# Reshaping a minibinder against a molybdopterin synthase sulfur carrier subunit

Target, from Bacillota: MINVLFFAAIREEAGVEQVTVDKQDITVKELKEYVQETYKLSSLKQTMTAVNEEFVTDEETIGTGDTVAFIPPVSGG

Starting binder, 94 residues: QRASEGSENDEGAIARLLRILWRLARIVIGIRDEFKRRREYSEEFRELIREFVRQFLRLLRALESDDEDAEELAEMIKRMAPLARRIRAAIRRQ

Backbone model:
């Protein structure tokens, strides 16, 4: 199970703060696509991804026991 | 009169921290593509980044709470400032 944390506008769209995803050996990109479709979310392409509190690219492979945070950009003035 | 204008400084500080986080993320990710086989960035630098990310995610959760106290937010921001300074100094040494 992958733990996925939602923040800010993503959390509001999803209606929950966290979900578990029963996948393994997938990329962050694949996880973004799965979660977008499954929870009817706007694109996550512009979000920053942290896996186990480390910054990663969409190419990073993740699996069971990983915690993934999608952090949307802040439109700072 | 620098900070007496109310809570606008807290929101500005949070936005500034987020911009620092995004800049650091972009730099770390760009360097990582070059060094991932060699793992050249130090364990000290990696742990500073992890701590900053951890504290920032806690801050984001606190901001989502409607019961958020401005004093608690200020304390969380104050704890992150030294981490940000240490990370920026470490980047300059890389």
């Amino acid at each position: 199970m992958i733990n996925v944390l939602f923040f800010a506008a993503i959390r509001e769209e999803a209606g929950v703060e966290q979900v578990t995803v029963d996948k393994q050996d997938i990329t962050v990109k694949e996880l973004k696509e799965y979660v977008q479709e499954t929870y009817k979310l706007s694109s996550l392409k512009q979000t920053m991804t942290a896996v186990n509190e480390e910054f990663v690219t969409d190419e990073e492979t993740i699996g069971t026991g990983d915690t993934v945070a999608f952090i949307p950009p802040v439109s700072g003035g | 009169q620098r900070a007496s204008e109310g809570s606008e400084n807290d929101e500005g500080a949070i936005a500034r921290l987020l911009r620092i986080l995004w800049r650091l993320a972009r730099i770390v990710i760009g360097i990582r593509d070059e060094f991932k086989r060699r793992r050249e960035y130090s364990e000290e630098f990696r742990e500073l980044i992890r701590e900053f990310v951890r504290q920032f995610l806690r801050l984001l959760r606190a901001l989502e709470s409607d019961d958020e106290d401005a004093e608690e937010l200020a304390e969380m921001i104050k704890r992150m400032a030294p981490l940000a300074r240490r990370i920026r100094a470490a980047i300059r040494r890389q």

The site on the target combines hydrophobic strand residues (F7, M48, I71), loops carrying F55 and P72 to V74, and charged residues including R11, E17, E53 and E54. The binder meets it with helices 1 and 2. Nothing here was made or tested, and all structures and binding effects are predictions.

Mutated positions always belong to the binder. Each step starts from the best design so far and is compared with it.

## The hydrophobic patch and its rim

Step 1 changes R to E at position 26 in helix 1, F to L at 56 in helix 2, and D to E at 66 in a loop. None of the old residues touches the target steadily. The variant is a better predicted binder and becomes the best design so far. E26 packs against target M48, L56 grazes target F55 and I71, and E66 stays free. The added packing may explain the gain.

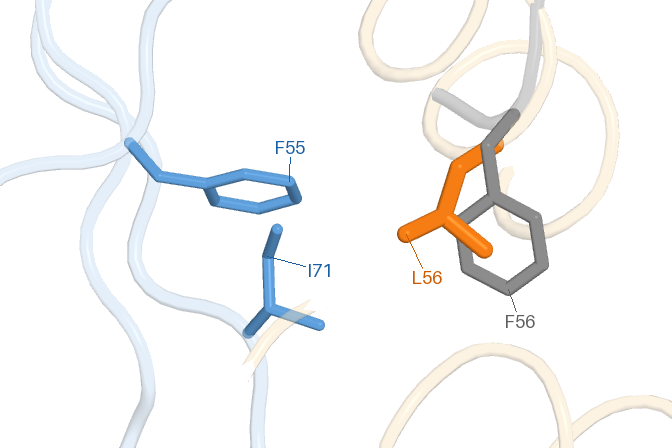
F to L at position 56 near target F55 and I71, with the old side chain gray, the new one orange and target residues blue. Only one of the repeated predictions is pictured each time, with dashes for its possible hydrogen bonds; some don't hold up in repeat predictions, and the text doesn't count them.

Step 2 changes W to L at position 22, E to D at 64, and D to S at 67. W22 in helix 1 covers target T47, M48 and I71 to P73; E64 in helix 2 binds target R11 and the A8 backbone; D67 is a free loop residue. This is again a better predicted binder, and all three mutations stay. L22 touches target M48 and V74, while D64 keeps both polar links and packs on target F7. E26, L56 and L60 gain packing, so the smaller side chains may let the helices settle closer.

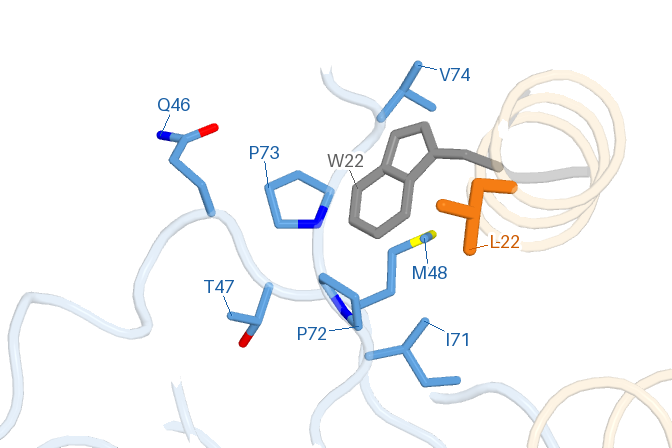
W to L at position 22 beside target M48, I71 and P72 to V74.

Step 3 changes R to Y at position 23, V to R at 53, and R to K at 54. R23 only brushes target V74. In helix 2, V53 rests on target E53 and F55, and R54 forms a salt bridge with target E53. The result is a far poorer predicted binder and is dropped. No reliable binding mode emerges, perhaps because a long, charged arginine cannot fit where valine sat.

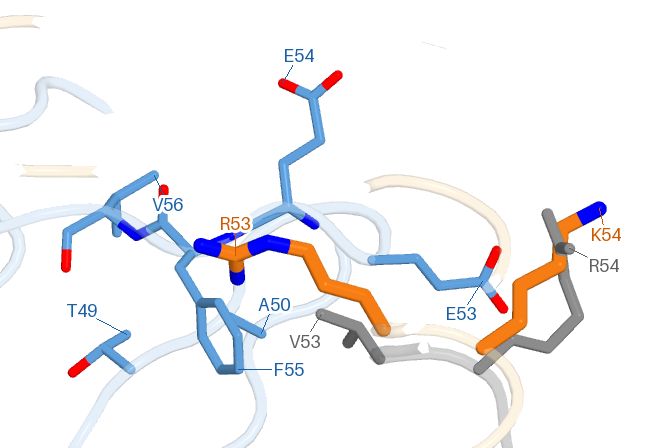
V to R at position 53 and R to K at 54, overlaid on the earlier pose near target E53 and F55.

Step 4 changes S to R at position 65, at the end of helix 2, and A to R at 74 in helix 3. Neither has a steady target partner. Together they give a better predicted binder and are carried forward. R65 forms a salt bridge with target E17, while R74 touches nothing on the target, making the new charge pair the likelier cause.

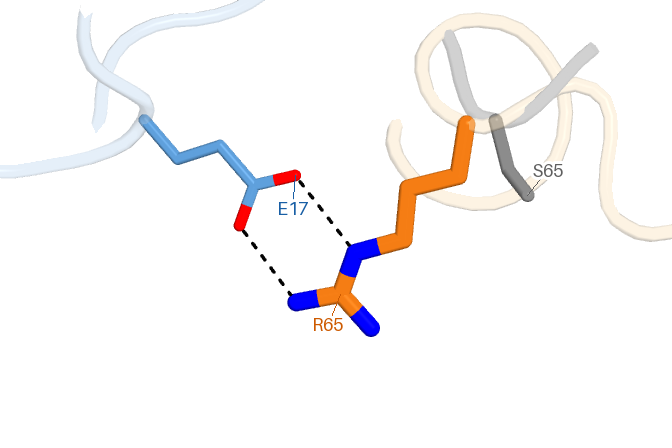
S to R at position 65 beside target E17.

## Helix 2 and its neighbors

Step 5 changes G to L at position 6, L to N at 56, and P to D at 82 in helix 3. Only L56 contacts the target, at I71. This variant is a much poorer predicted binder and is discarded. Its placement is uncertain; polar asparagine plausibly suits the hydrophobic surface less well than leucine.

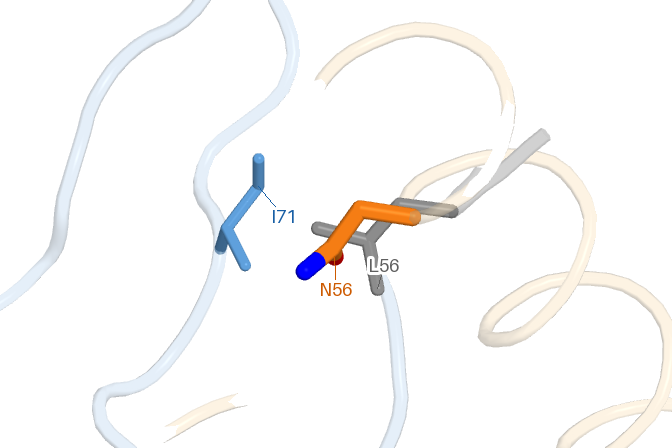
L to N at position 56 near target I71.

Step 6 changes L to Y at position 60 and R to H at 61. Both old residues pack on target F7. R61 also hydrogen-bonds to the backbone of target F6 and E17 and pairs with the E17 side chain. The mutations make a far poorer predicted binder and are not kept. No dependable complex is modelled. Histidine lacks arginine's reach and steady charge, and tyrosine may crowd the interface.

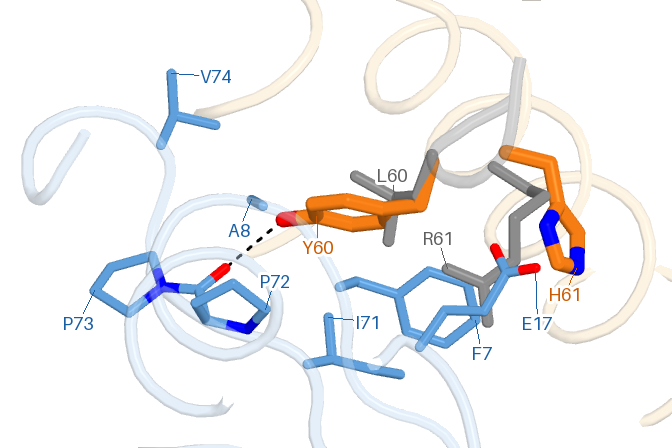
L to Y at position 60 and R to H at 61 near target F7, E17 and I71.

Step 7 changes A to Y at position 25, R to W at 46, and R to N at 54. A25 in helix 1 sits against target M48 and F55, while the arginines form salt bridges with target E54 and E53, respectively. A far poorer predicted binder results, and it is set aside. The model finds no convincing placement. Losing two charge pairs could explain this, as could forcing a ring into alanine's space.

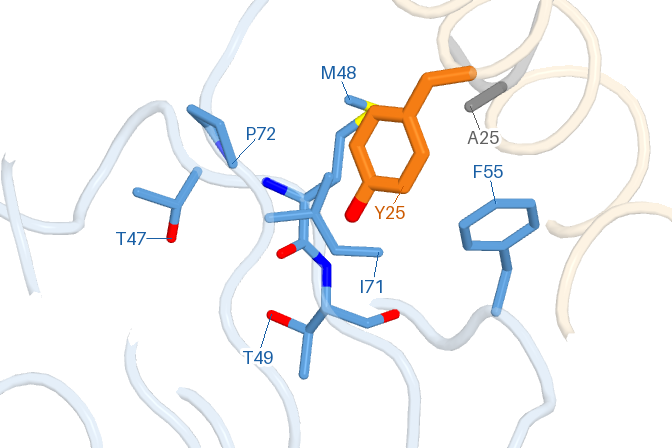
A to Y at position 25, overlaid on the earlier pose near target M48 and F55.

Step 8 changes V to M at position 53, R to L at 61, and D to Q at 64. V53 touches target E53 and F55, R61 holds target F6, F7 and E17, and D64 meets target F7, A8 and R11. This too is a much poorer predicted binder, so it is dropped. M53 additionally reaches target A50 and I71, and Q64 hydrogen-bonds to target F6, A8 and R11, but L61 keeps only the F7 packing. The new contacts apparently cannot replace arginine's polar network.

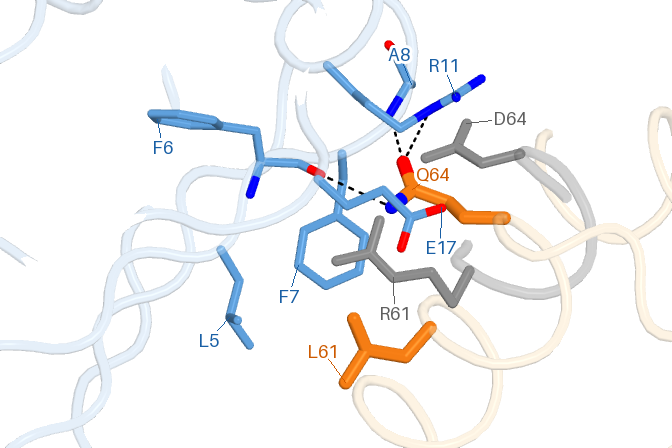
D to Q at position 64 and R to L at 61 near target F6, F7, R11 and E17.

## Helix 1 and the periphery

Step 9 changes L to K at position 18 in helix 1 and P to E at 82. Neither holds a steady target contact at this point. The pair yields a better predicted binder, which becomes the best design so far. K18 just reaches target E12, E82 stays free, and L22 shifts from target M48 to P72. These contacts explain little, though charge attraction or removing a proline from helix 3 might help.

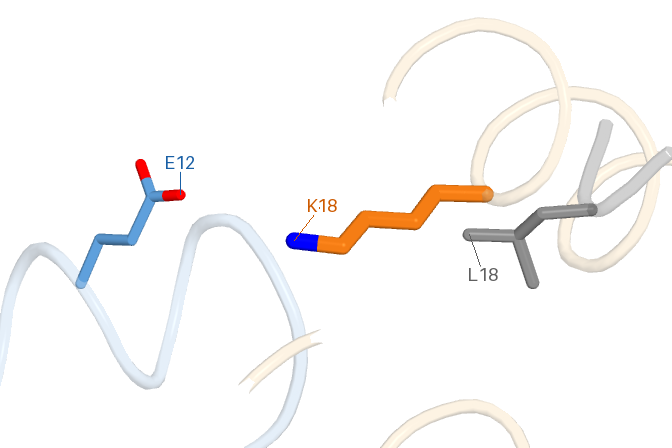
L to K at position 18 near target E12, with the old binder overlaid on the new pose.

Step 10 changes G to A at position 12 and I to L at 29, both in helix 1. G12 is free, while I29 packs on target M48 and F55. The variant is a comparable predicted binder and is not adopted. A12 stays free and L29 keeps both partners, as expected of a similar hydrophobic side chain.

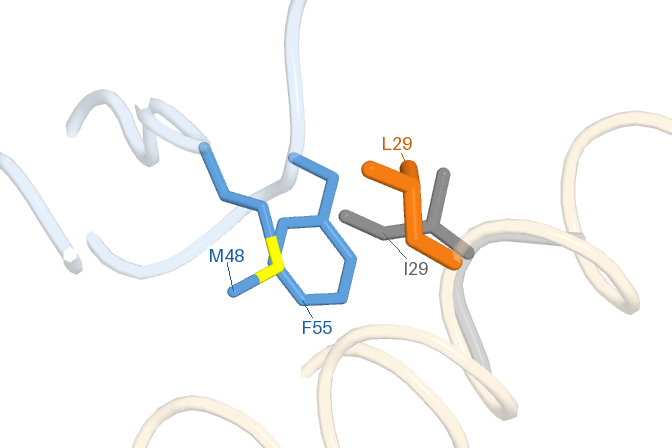
I to L at position 29 against target M48 and F55.

Step 11 changes A to L at position 3 and Q to S at 94, terminal residues without steady target contacts. Predicted binding is about the same, and neither mutation is kept. The replacements also stay clear of the target, which probably explains why.

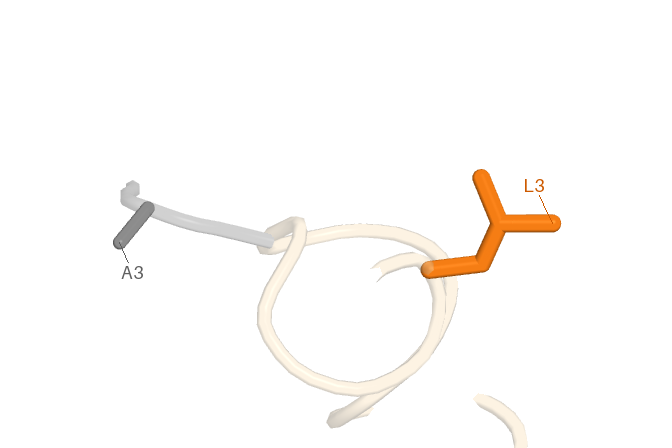
A to L at position 3, with the old binder overlaid on the new pose and no target residue close enough to draw.

Step 12 changes L to F at position 22 and V to I at 28. L22 rests on target P72, and V28 skims target F55. This is a far poorer predicted binder and is rejected. F22 spreads over target M48, I71, P73 and V74, and I28 packs on F55. However, E26 loses its packing on target M48 and V74 and its hydrogen bond to the V74 backbone. The extra bulk may displace this useful neighbor.

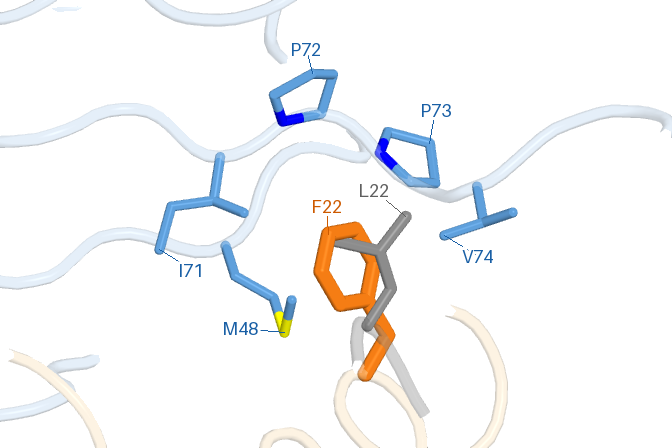
L to F at position 22 near target M48, I71 and V74, with the old binder overlaid on the new pose.

Step 13 changes G to L at position 6 and S to T at 7, both free residues in the N-terminal loop. The variant is neither a clearly better nor a poorer predicted binder, and is left behind. Neither new residue engages the target, suggesting that L6 was not the problem in step 5.

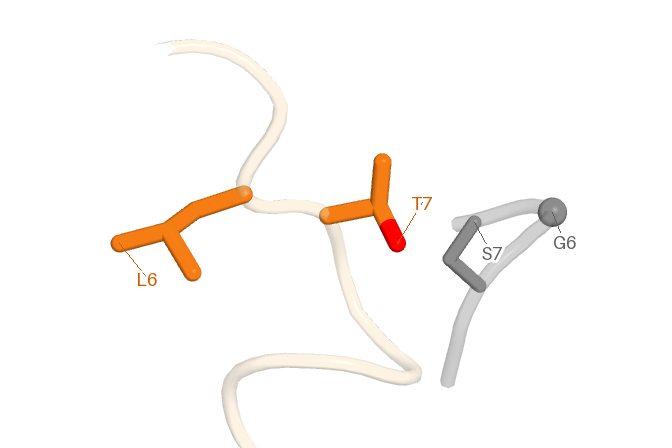
G to L at position 6 and S to T at 7, with the old binder overlaid on the new pose and no target residue nearby.

## Around target M48, F55 and F7

Step 14 changes E to A at position 8, E to R at 26, and I to R at 29. E8 is free, E26 holds target M48 and V74, and I29 lies on target M48 and F55. The combination is a much poorer predicted binder and is discarded. The binder shifts, R26 and R29 merely graze the target, and R32 loses its hydrogen bond to the target F55 backbone. Arginines seem ill suited to this largely nonpolar patch.

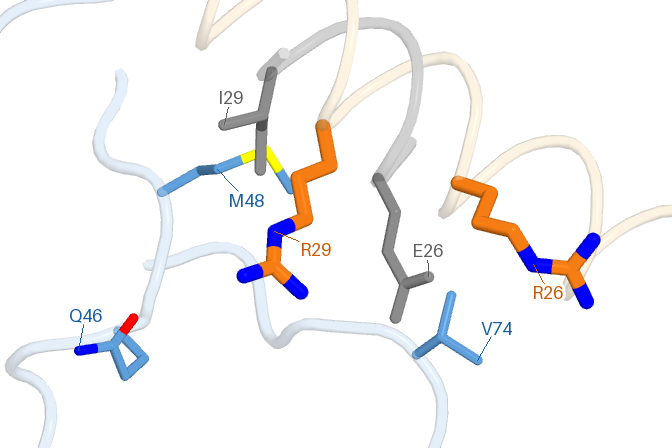
E to R at position 26 and I to R at 29 near target M48 and V74, with the old binder overlaid on the new pose.

Step 15 again changes E to A at the free position 8, now with I to F at 29, where isoleucine touches target M48 and F55. It gives a similar predicted binder and is not carried forward. F29 keeps both partners and adds target V56. Position 29 seems to tolerate a ring, and the harmless appearance of A8 points to the arginines in step 14.

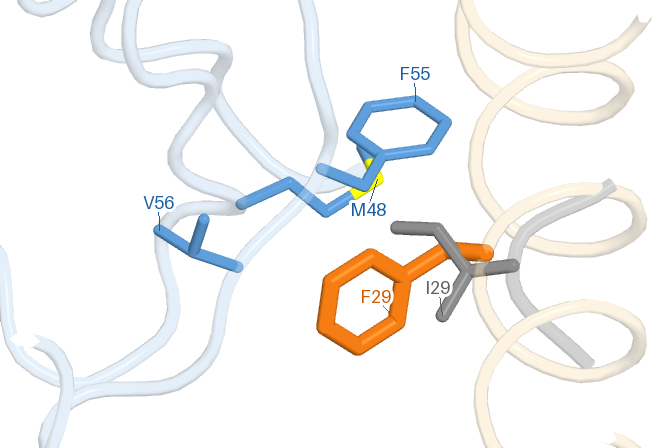
I to F at position 29 beside target M48, F55 and V56.

Step 16 changes R to F at position 50 and R to M at 61. R50 in helix 2 hydrogen-bonds to the target N52 backbone and packs on target E54; R61 grips target F6, F7 and E17. The variant is a far poorer predicted binder and is dropped. It has no trustworthy placement, plausibly because neither new side chain can donate the lost hydrogen bonds.

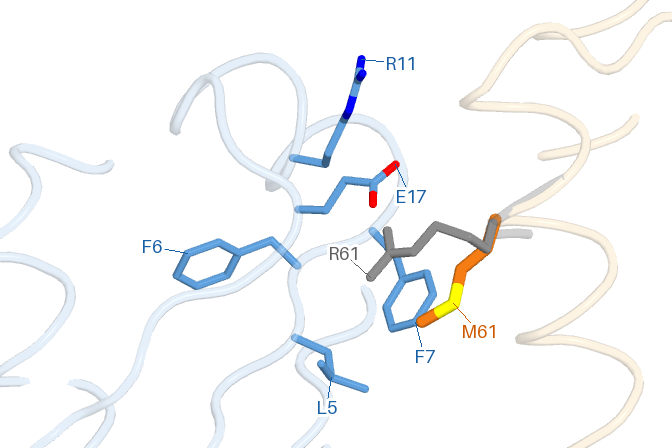
R to M at position 61, overlaid on the earlier pose near target F6, F7 and E17.

## The whole interface

The best design overall comes from step 9 and carries the mutations of steps 1, 2, 4 and 9. It is a far better predicted binder than the start, with a confidently modelled interface.

Final sequence: QRASEGSENDEGAIARLKRILLRLAEIVIGIRDEFKRRREYSEEFRELIREFVRQLLRLLRALDRESEDAEELREMIKRMAELARRIRAAIRRQ

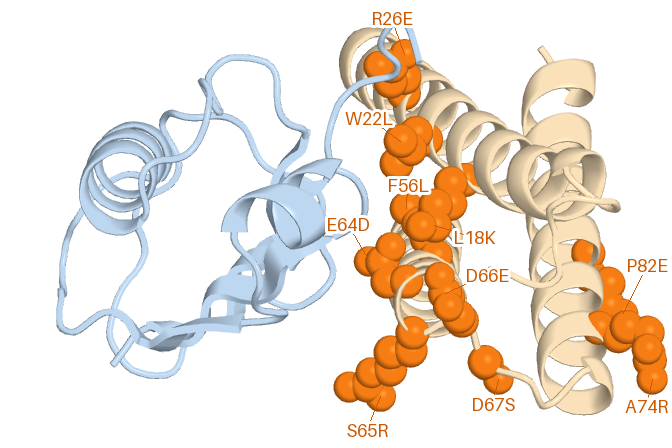
The final complex, with the target pale blue, the binder pale orange and side chains that differ from the start as orange spheres.

Because mutations came in groups, preferences at single positions remain inferences. Over the target's hydrophobic patch, the predictions favor modest nonpolar side chains on the binder: leucine at 22, 56, 57 and 60, alanine at 25 and valine at 53. Position 29 accepts isoleucine, leucine or phenylalanine. Glutamate at 26 adds packing and a hydrogen bond to the target V74 backbone.

Around the rim, they favor arginines at 46 and 54 facing target E54 and E53, at 61 and 65 facing target E17, and at 32 and 50 for hydrogen bonds to the target backbone. Aspartate at 64 suits target A8 and R11.

The predictions argue against replacing binder R61, since all three variants that did so fared far worse. They also disfavor aromatic bulk at 22, 25 or 60, arginine at 26, 29 or 53, and a polar residue at 56. Changes confined to the chain ends offer little predicted gain.